The target was 8-oxo-dGTP diphosphatase 1: MILAAGKVCVIHRPDYEDWSLPKGKLDEGESHEDAALREVHEETGLRCTLGAELSPQQYVDRKGRPKTVRWWAMAVVDDEGLTPSDEVDERRWIPVAEAEALLDYEHDRALVREALASADRA

The starting nanobody, numbered sequentially rather than by an antibody scheme, was: EVQLVESGGGVVQPGRSLRLSCAASGFRFSPRVMHWVRQAPGKGLEWIGNIYARGRTDYNPSLKSLVTISRDDSTNTLYLQMNSLRAEDTAIYYCARQSSFPDGLDYWGKGTLVTVSS

In silico complex, binder last:
């Protein structure tokens, strides 16, 4: 989850016609942290640093295999610009307080709420 | 609360057809990709197919000629049409909702049992 100036970066996927947080899978021999930064860069064009780890996500794939996804808050170091692709065709910066209404997936909304709650305690 | 409730299962004779329904509630149904999956007794899960928001379908190649998935967004209902049923089609049939991960299903119904027996 990428945060800058009170906004969160969300992506649009044309095959699903949805808005979601950037994410991706590990490559062989890659740490979870390196995969997260690489996938964010591939999907958004943003180079980031890792912040706090957020609540993990669990799902079951269509073969019945359980999967665990680790999530981090991220800060932007550099913006190389989005190159639109068949997988991601748009990115958008949305005020964190408004992002929940745009995001199509419950876990993505929960991560936004988690980030807001952490900010209030700080 | 998200709910997926399958219905239409039961005992059916070989060679017959059967249409299963899945009633969806608690989320915006029309934009969501939906799936059918089955599990035969003592077997692993077998993916049947999916249907996209605009009605495009993908099927398991081994089942493609036997099944048709459709949806009715006005009633929030997913359908599975099965034809020429055989004993090997005996299974619990589940509807499931696409997660944000292409290979992932984030909500499953409780299933409906279809038994093909003479």
């Amino acid at each position: 989850m990428i945060l800058a100036a009170g906004k969160v970066c969300v992506i649009h996927r044309p095959d699903y016609e949805d808005w979601s947080l950037p994410k991706g899978k590990l490559d062989e021999g890659e740490s979870h942290e390196d995969a997260a930064l690489r996938e964010v860069h591939e999907e958004t064009g943003l180079r980031c640093t890792l912040g706090a780890e957020l609540s993990p996500q669990q799902y079951v794939d269509r073969k019945g295999r359980p999967k665990t996804v680790r999530w981090w808050a991220m800060a932007v170091v550099d913006d190389e610009g989005l190159t639109p692709s068949d997988e991601v065709d748009e990115r958008r910066w949305i005020p964190v307080a408004e992002a929940e209404a745009l995001l199509d997936y419950e876990h993505d909304r929960a991560l936004v709420r988690e980030a807001l709650a952490s900010a209030d305690r700080a | 609360e998200v709910q997926l409730v399958e219905s239409g299962g039961g005992v059916v004779q070989p060679g017959r057809s059967l249409r299963l329904s899945c009633a969806a509630s608690g989320f915006r149904f029309s934009p969501r990709v939906m799936h059918w999956v089955r599990q035969a007794p003592g077997k692993g899960l077998e993916w049947i197919g999916n249907i996209y928001a605009r009605g495009r379908t993908d099927y398991n190649p081994s089942l493609k000629s036997l099944v048709t998935i459709s949806r009715d967004d006005s009633t929030n209902t997913l359908y599975l049409q099965m034809n020429s049923l055989r004993a090997e089609d005996t299974a619990i049939y589940y509807c499931a909702r696409q997660s944000s991960f292409p290979d992932g299903l984030d909500y499953w119904g409780k299933g409906t049992l279809v038994t093909v027996s003479s």

None of these binders was made or tested, so every structure and effect on binding is a computed prediction.

## Mutant 1: R32K+D103N

Here is what R32K+D103N did to the starting binder, our first reference: it lowered predicted affinity. In CDR1, R32 had hydrogen-bonded to the backbone of target D104 and rested against Y105. In CDR3, D103 had formed salt bridges with target K25 and K67, a hydrogen bond to Y59 and a backbone hydrogen bond with R62. The mutant could not be placed reliably on the target, and neither change could be blamed alone. Both were dropped.

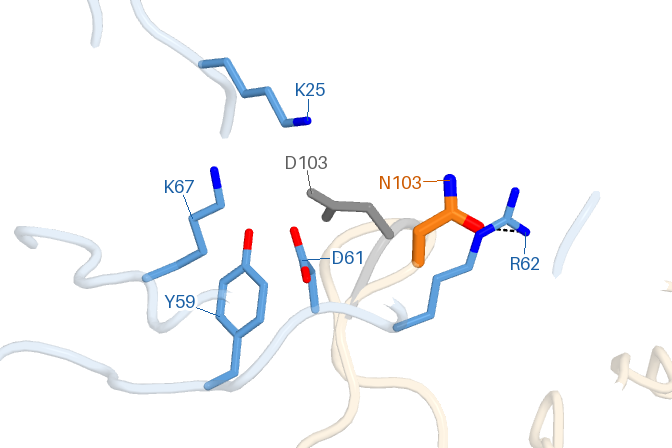
Binder D103N beside target K25, Y59, D61, R62 and K67, with the old side chain gray, the new one orange and target residues blue. The close-ups each come from a single predicted structure, whose polar contacts are dashed; the description keeps to bonds found in a majority of the models.

## Mutant 2: S100F

Under S100F, the modelled interaction was strongly disfavoured, and the reference stood. This CDR3 serine had bonded through its backbone to target R13 while lying against Y105. A phenyl ring may be too bulky there, although no dependable complex emerged to confirm that.

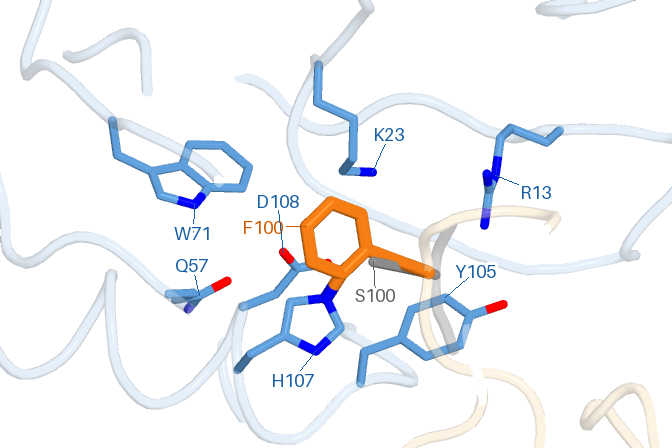
Binder S100F among target R13, K23, Q57, W71 and Y105.

## Mutant 3: R97Y+P102W

With R97Y+P102W included, the binder was predicted to fall far short of the reference, and the pair was discarded. In CDR3, R97 had made no steady target contact, while P102 had sat against target Y16. Replacing a compact, rigid proline with tryptophan could disturb the loop, but so could losing the arginine, and the binding geometry was too uncertain to separate them.

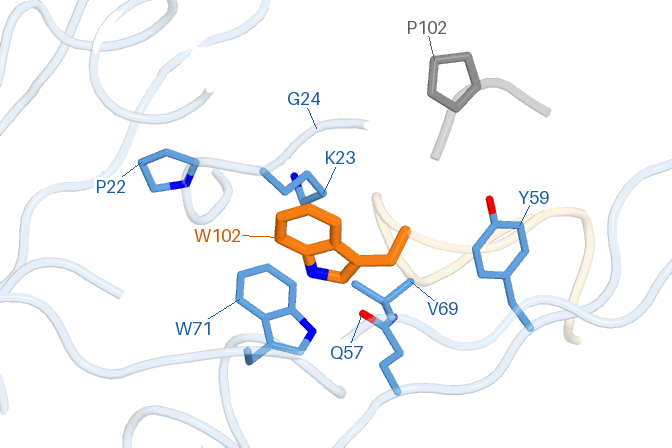
Binder P102W laid onto the earlier design's pose, near target K23, Q57, Y59, V69 and W71.

## Mutant 4: D103N

Evaluated alone, D103N gave a binder predicted to be about as tight as the reference, which stayed. The neutral amide lost the salt bridges and the contact with target Y59, but also removed a negative charge from beside target D61. It kept the backbone bond with target R62 and made further contact with that residue. Elsewhere, binder R32 paired with target E106, and binder W108 met target V60. These gains plausibly offset the losses.

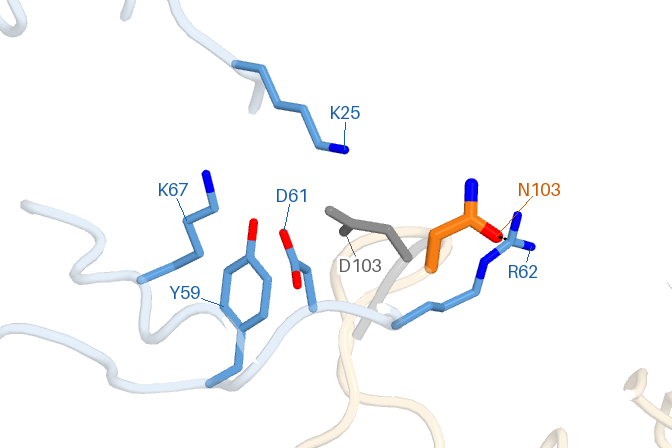
Binder D103N with target K25, Y59, D61, R62 and K67.

## Mutant 5: R32K

R32K by itself left predicted affinity essentially unchanged and was not kept. Lysine preserved the bond to the backbone of target D104 but no longer lay against Y105, while binder R56 gained a salt bridge with target D15. Each half of the first mutant was therefore tolerated separately, suggesting that the interface could absorb either disturbance but not both.

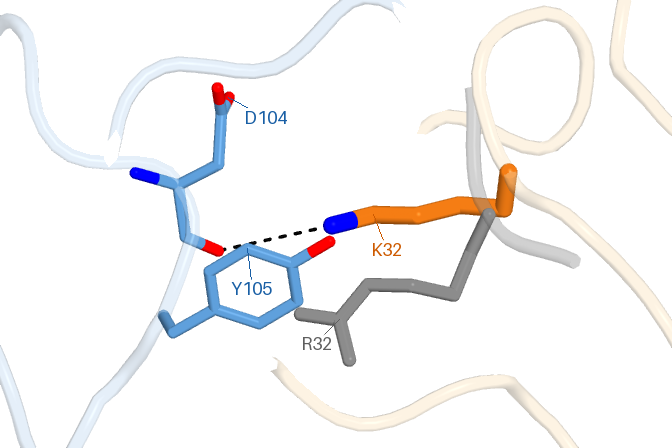
Binder R32K beside target D104 and Y105.

## Mutant 6: S99T

Under S99T, the computed interaction was largely unaffected, so the reference remained. The CDR3 serine had only grazed target Y59 and Y105, whereas threonine, with its extra methyl group, settled against Y59. Binder F101 exchanged target Q57 for G24, and binder D103 lost its salt bridge with target K67, perhaps cancelling any benefit.

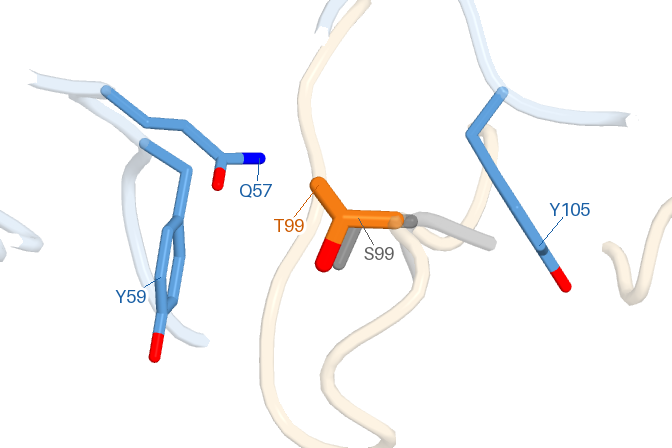
Binder S99T near target Q57, Y59 and Y105.

## Mutant 7: D103E

With D103E in place, the binder was expected to track the reference closely, and the change was left behind. The longer acid retained its bonds with target K25, Y59 and R62, losing both the attraction to K67 and the unfavourable proximity to D61. That looked like an even trade. Nearby, binder S100 picked up target K23 and Q57, while binder F101 again moved from Q57 to G24.

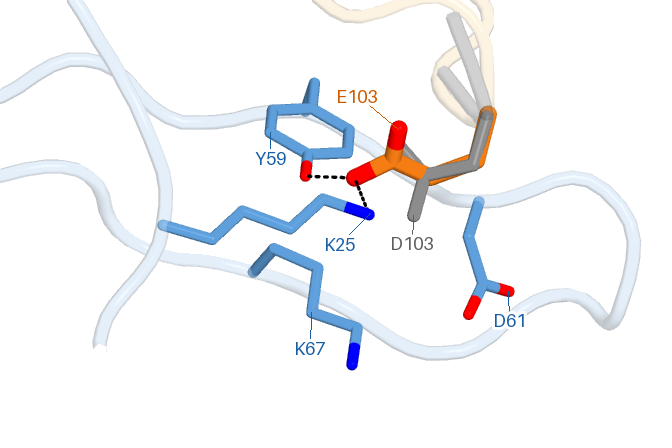
Binder D103E with target K25, Y59, D61 and K67.

## Mutant 8: S100P

The change evaluated here was S100P, and predicted binding was about as tight as in the reference, which was retained. Proline kept both the backbone hydrogen bond to target R13 and the contact with Y105. Since proline has no backbone NH, the carbonyl presumably made that bond, and the serine hydroxyl appeared dispensable.

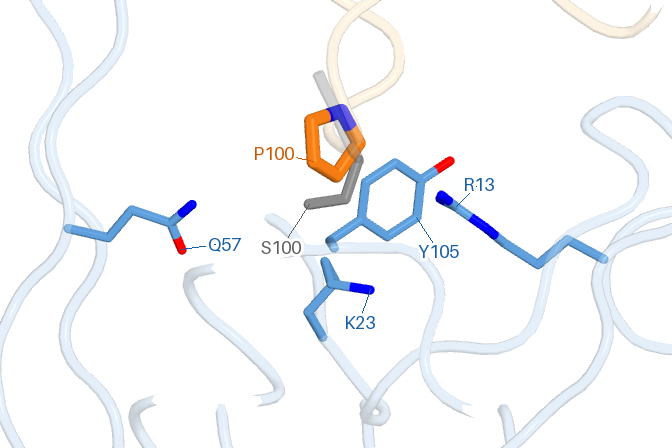
Binder S100P among target R13, K23, Q57 and Y105.

## Mutant 9: S100V

S100V kept predicted affinity about where it was and was not adopted. Valine preserved the contacts with target R13 and Y105 and also reached K23. Taken with serine, proline and phenylalanine, this suggested room for a compact side chain but not a large aromatic one.

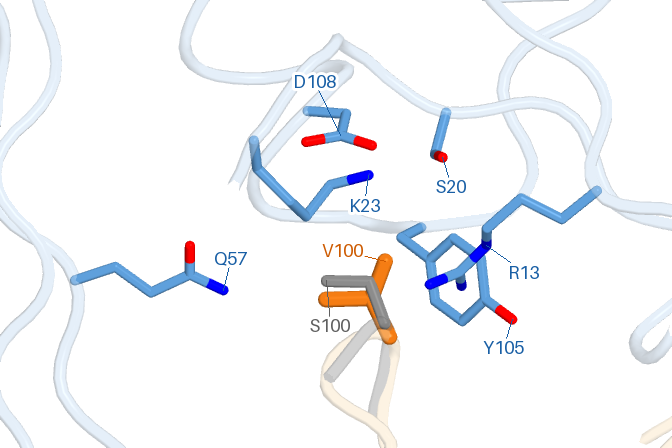
Binder S100V among target R13, S20, K23, Q57 and Y105.

## Mutant 10: F101T

Under F101T, the modelled interaction was disfavoured, and phenylalanine stayed. Its ring had nestled among target K23, Q57, Y59 and V69, which offer aromatic and aliphatic surface. A small, polar threonine probably could not cover that patch, though the mutant gave no trustworthy arrangement to inspect.

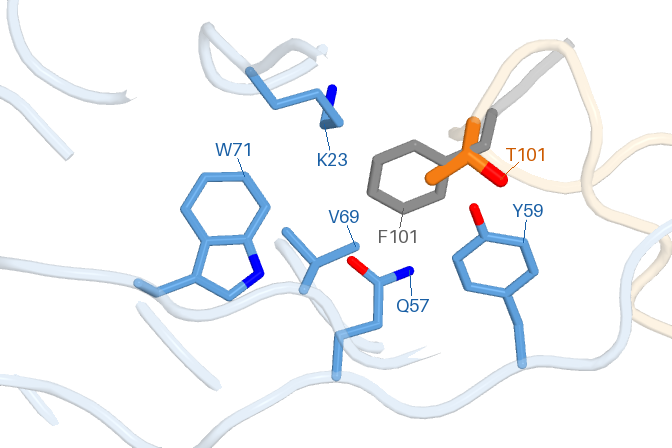
Binder F101T with target K23, Q57, Y59, V69 and W71.

## Mutant 11: F29R+V33Y

With F29R+V33Y included in CDR1, the binder was predicted to outbind the reference. F29 had lacked a steady target contact, whereas arginine formed a salt bridge with target D104. V33 had touched target Y16, and the larger tyrosine spanned both D15 and Y16.

Around them, binder R28 met target R109, binder R32 paired with target E17, and binder A53 made a backbone-to-backbone hydrogen bond with target D15. Added charge complementarity and broader contact could each have helped. The pair was carried forward as the new reference.

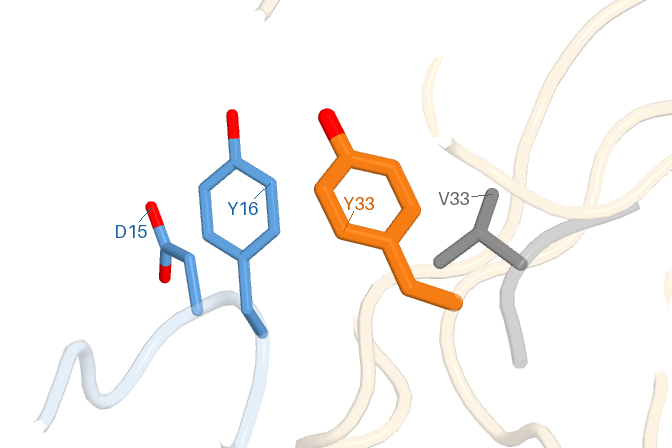
Binder V33Y beside target D15 and Y16.

## Mutant 12: Y33L

When Y33L was evaluated, the result was a looser predicted binder than the new reference, so tyrosine stayed. Leucine still touched target Y16 but no longer D15. Binder A53 also lost its backbone bond with target D15 and its contact with Y16, although binder R32 gained a bond to the backbone of target E17. The tyrosine seemed to help seat the neighbouring CDR2 against this target loop.

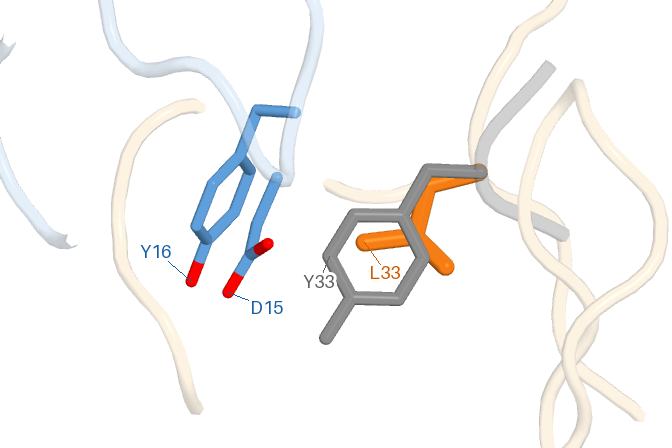
Binder Y33L beside target D15 and Y16.

## Mutant 13: A53V

Here is what A53V did in CDR2: it lowered predicted affinity, and it was rejected. Valine remained against target Y16 and E17, but the backbone bond with D15 disappeared, as did the contact between binder Y52 and target D15. The branched side chain probably held the two backbones too far apart.

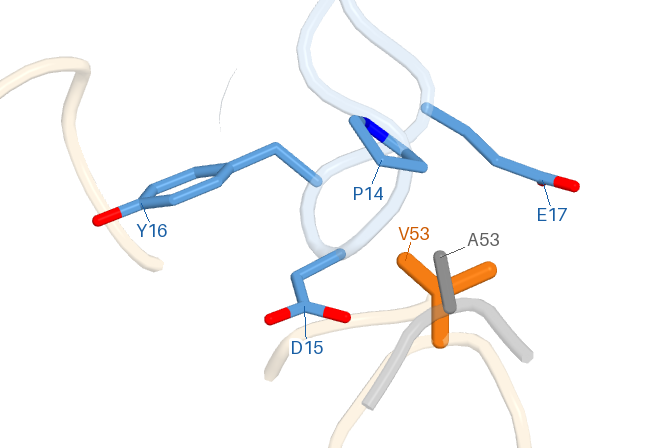
Binder A53V alongside target P14, D15, Y16 and E17.

## Mutant 14: G104L

Under G104L, computed binding was little affected, and the reference held. The CDR3 glycine had only brushed target D61 and R62, while leucine lay against Y59, D61 and K67, and further contacts appeared outside CDR3. However, binder D103 lost its hold on target Y59, and binder F101 lost target Q57. The added bulk apparently came at its neighbours' expense.

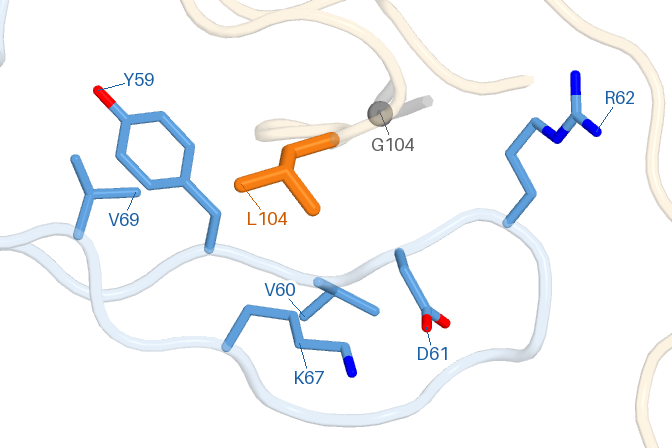
Binder G104L near target Y59, D61, R62 and K67.

## Mutant 15: S99T+S100G

Carrying S99T+S100G, the binder was predicted to underperform the reference by a wide margin, and the pair was set aside. S99 had been marginally in touch with target Y16 and Y105, while S100 had engaged target R13 and Y105. No convincing complex was obtained. Glycine removes the side chain and frees the backbone, which might have loosened CDR3, but this mutant alone could not assign the cause.

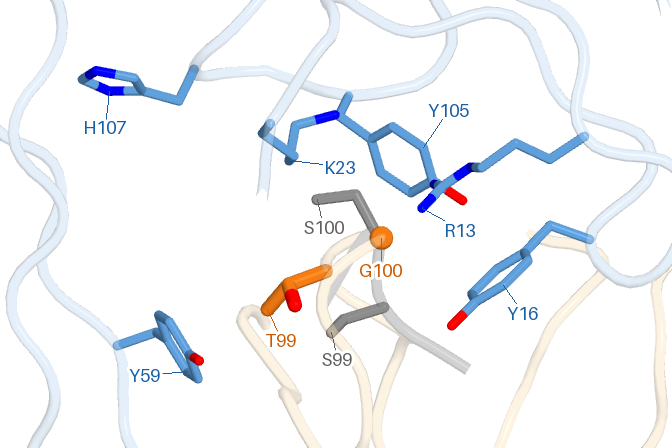
Binder S99T+S100G with target R13, Y16, K23, Y59 and Y105.

## Mutant 16: S99T

Evaluated alone on the F29R+V33Y background, S99T gave a far tighter predicted binder than the reference and was kept. Threonine again rested against target Y59, replacing serine's glancing contacts, but this time the binder shifted on the target. Binder R29 gave up its salt bridge with target D104 and bonded to the backbone of E100. Binder R28 moved from target R109 to R113, remaining near a like charge.

The same change had been neutral in the starting design, so its benefit appeared to depend on the altered CDR1, perhaps through this repositioning. The Y59 contact alone did not explain so large a gain. The comparison also pointed to S100G as the liability in the preceding mutant.

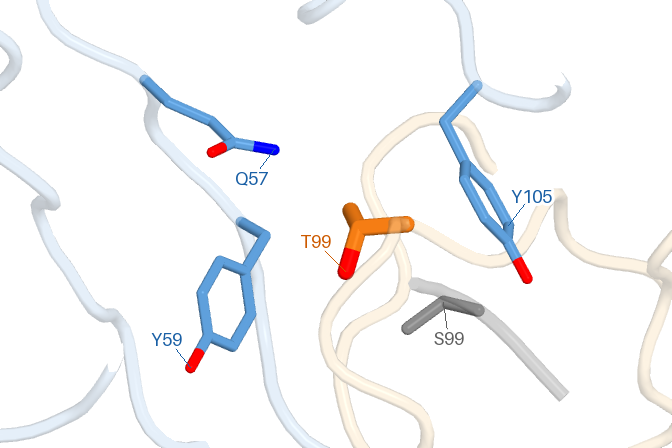
Binder S99T with target Q57, Y59 and Y105.

## What the predictions favoured

The best design carried F29R+V33Y+S99T and was predicted to bind far better than the start, with a confidently modelled interface: EVQLVESGGGVVQPGRSLRLSCAASGFRRSPRYMHWVRQAPGKGLEWIGNIYARGRTDYNPSLKSLVTISRDDSTNTLYLQMNSLRAEDTAIYYCARQTSFPDGLDYWGKGTLVTVSS

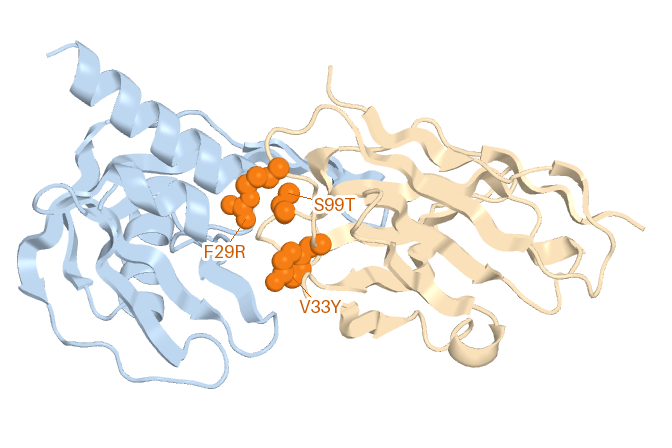
The whole final complex, with the target pale blue, the binder pale orange and side chains that differ from the start as orange spheres.

CDR3 formed the core of the interface. The predictions favoured threonine at binder position 99 against target Y59, a compact residue at 100 with its backbone bonded to target R13, and the ring of F101 among target K23, G24, K25, Y59 and V69. Binder P102 met target Y16, while binder D103 and L105 made backbone bonds with target R62 and V60, respectively. Charge at 103 appeared negotiable, since aspartate, glutamate and asparagine performed alike in the starting background. Framework residues L45, W47 and W108 added contacts along the target stretch from V60 to G64.

In CDR1, the favoured combination was arginine at 29 and tyrosine at 33. In the final complex, R29 bonded to the backbones of target E100, A101 and L103. Y33 bonded to those of target Y16 and E17 while lying against D104 and Y105.

The predictions argued against phenylalanine or, apparently, glycine at binder position 100, threonine at 101, leucine at 33 and valine at 53, as well as the pairs R32K+D103N and R97Y+P102W. Overall, they favoured keeping the aromatic contacts, using compact side chains where the binder's backbone approached the target, and combining T99 with the R29 and Y33 pair.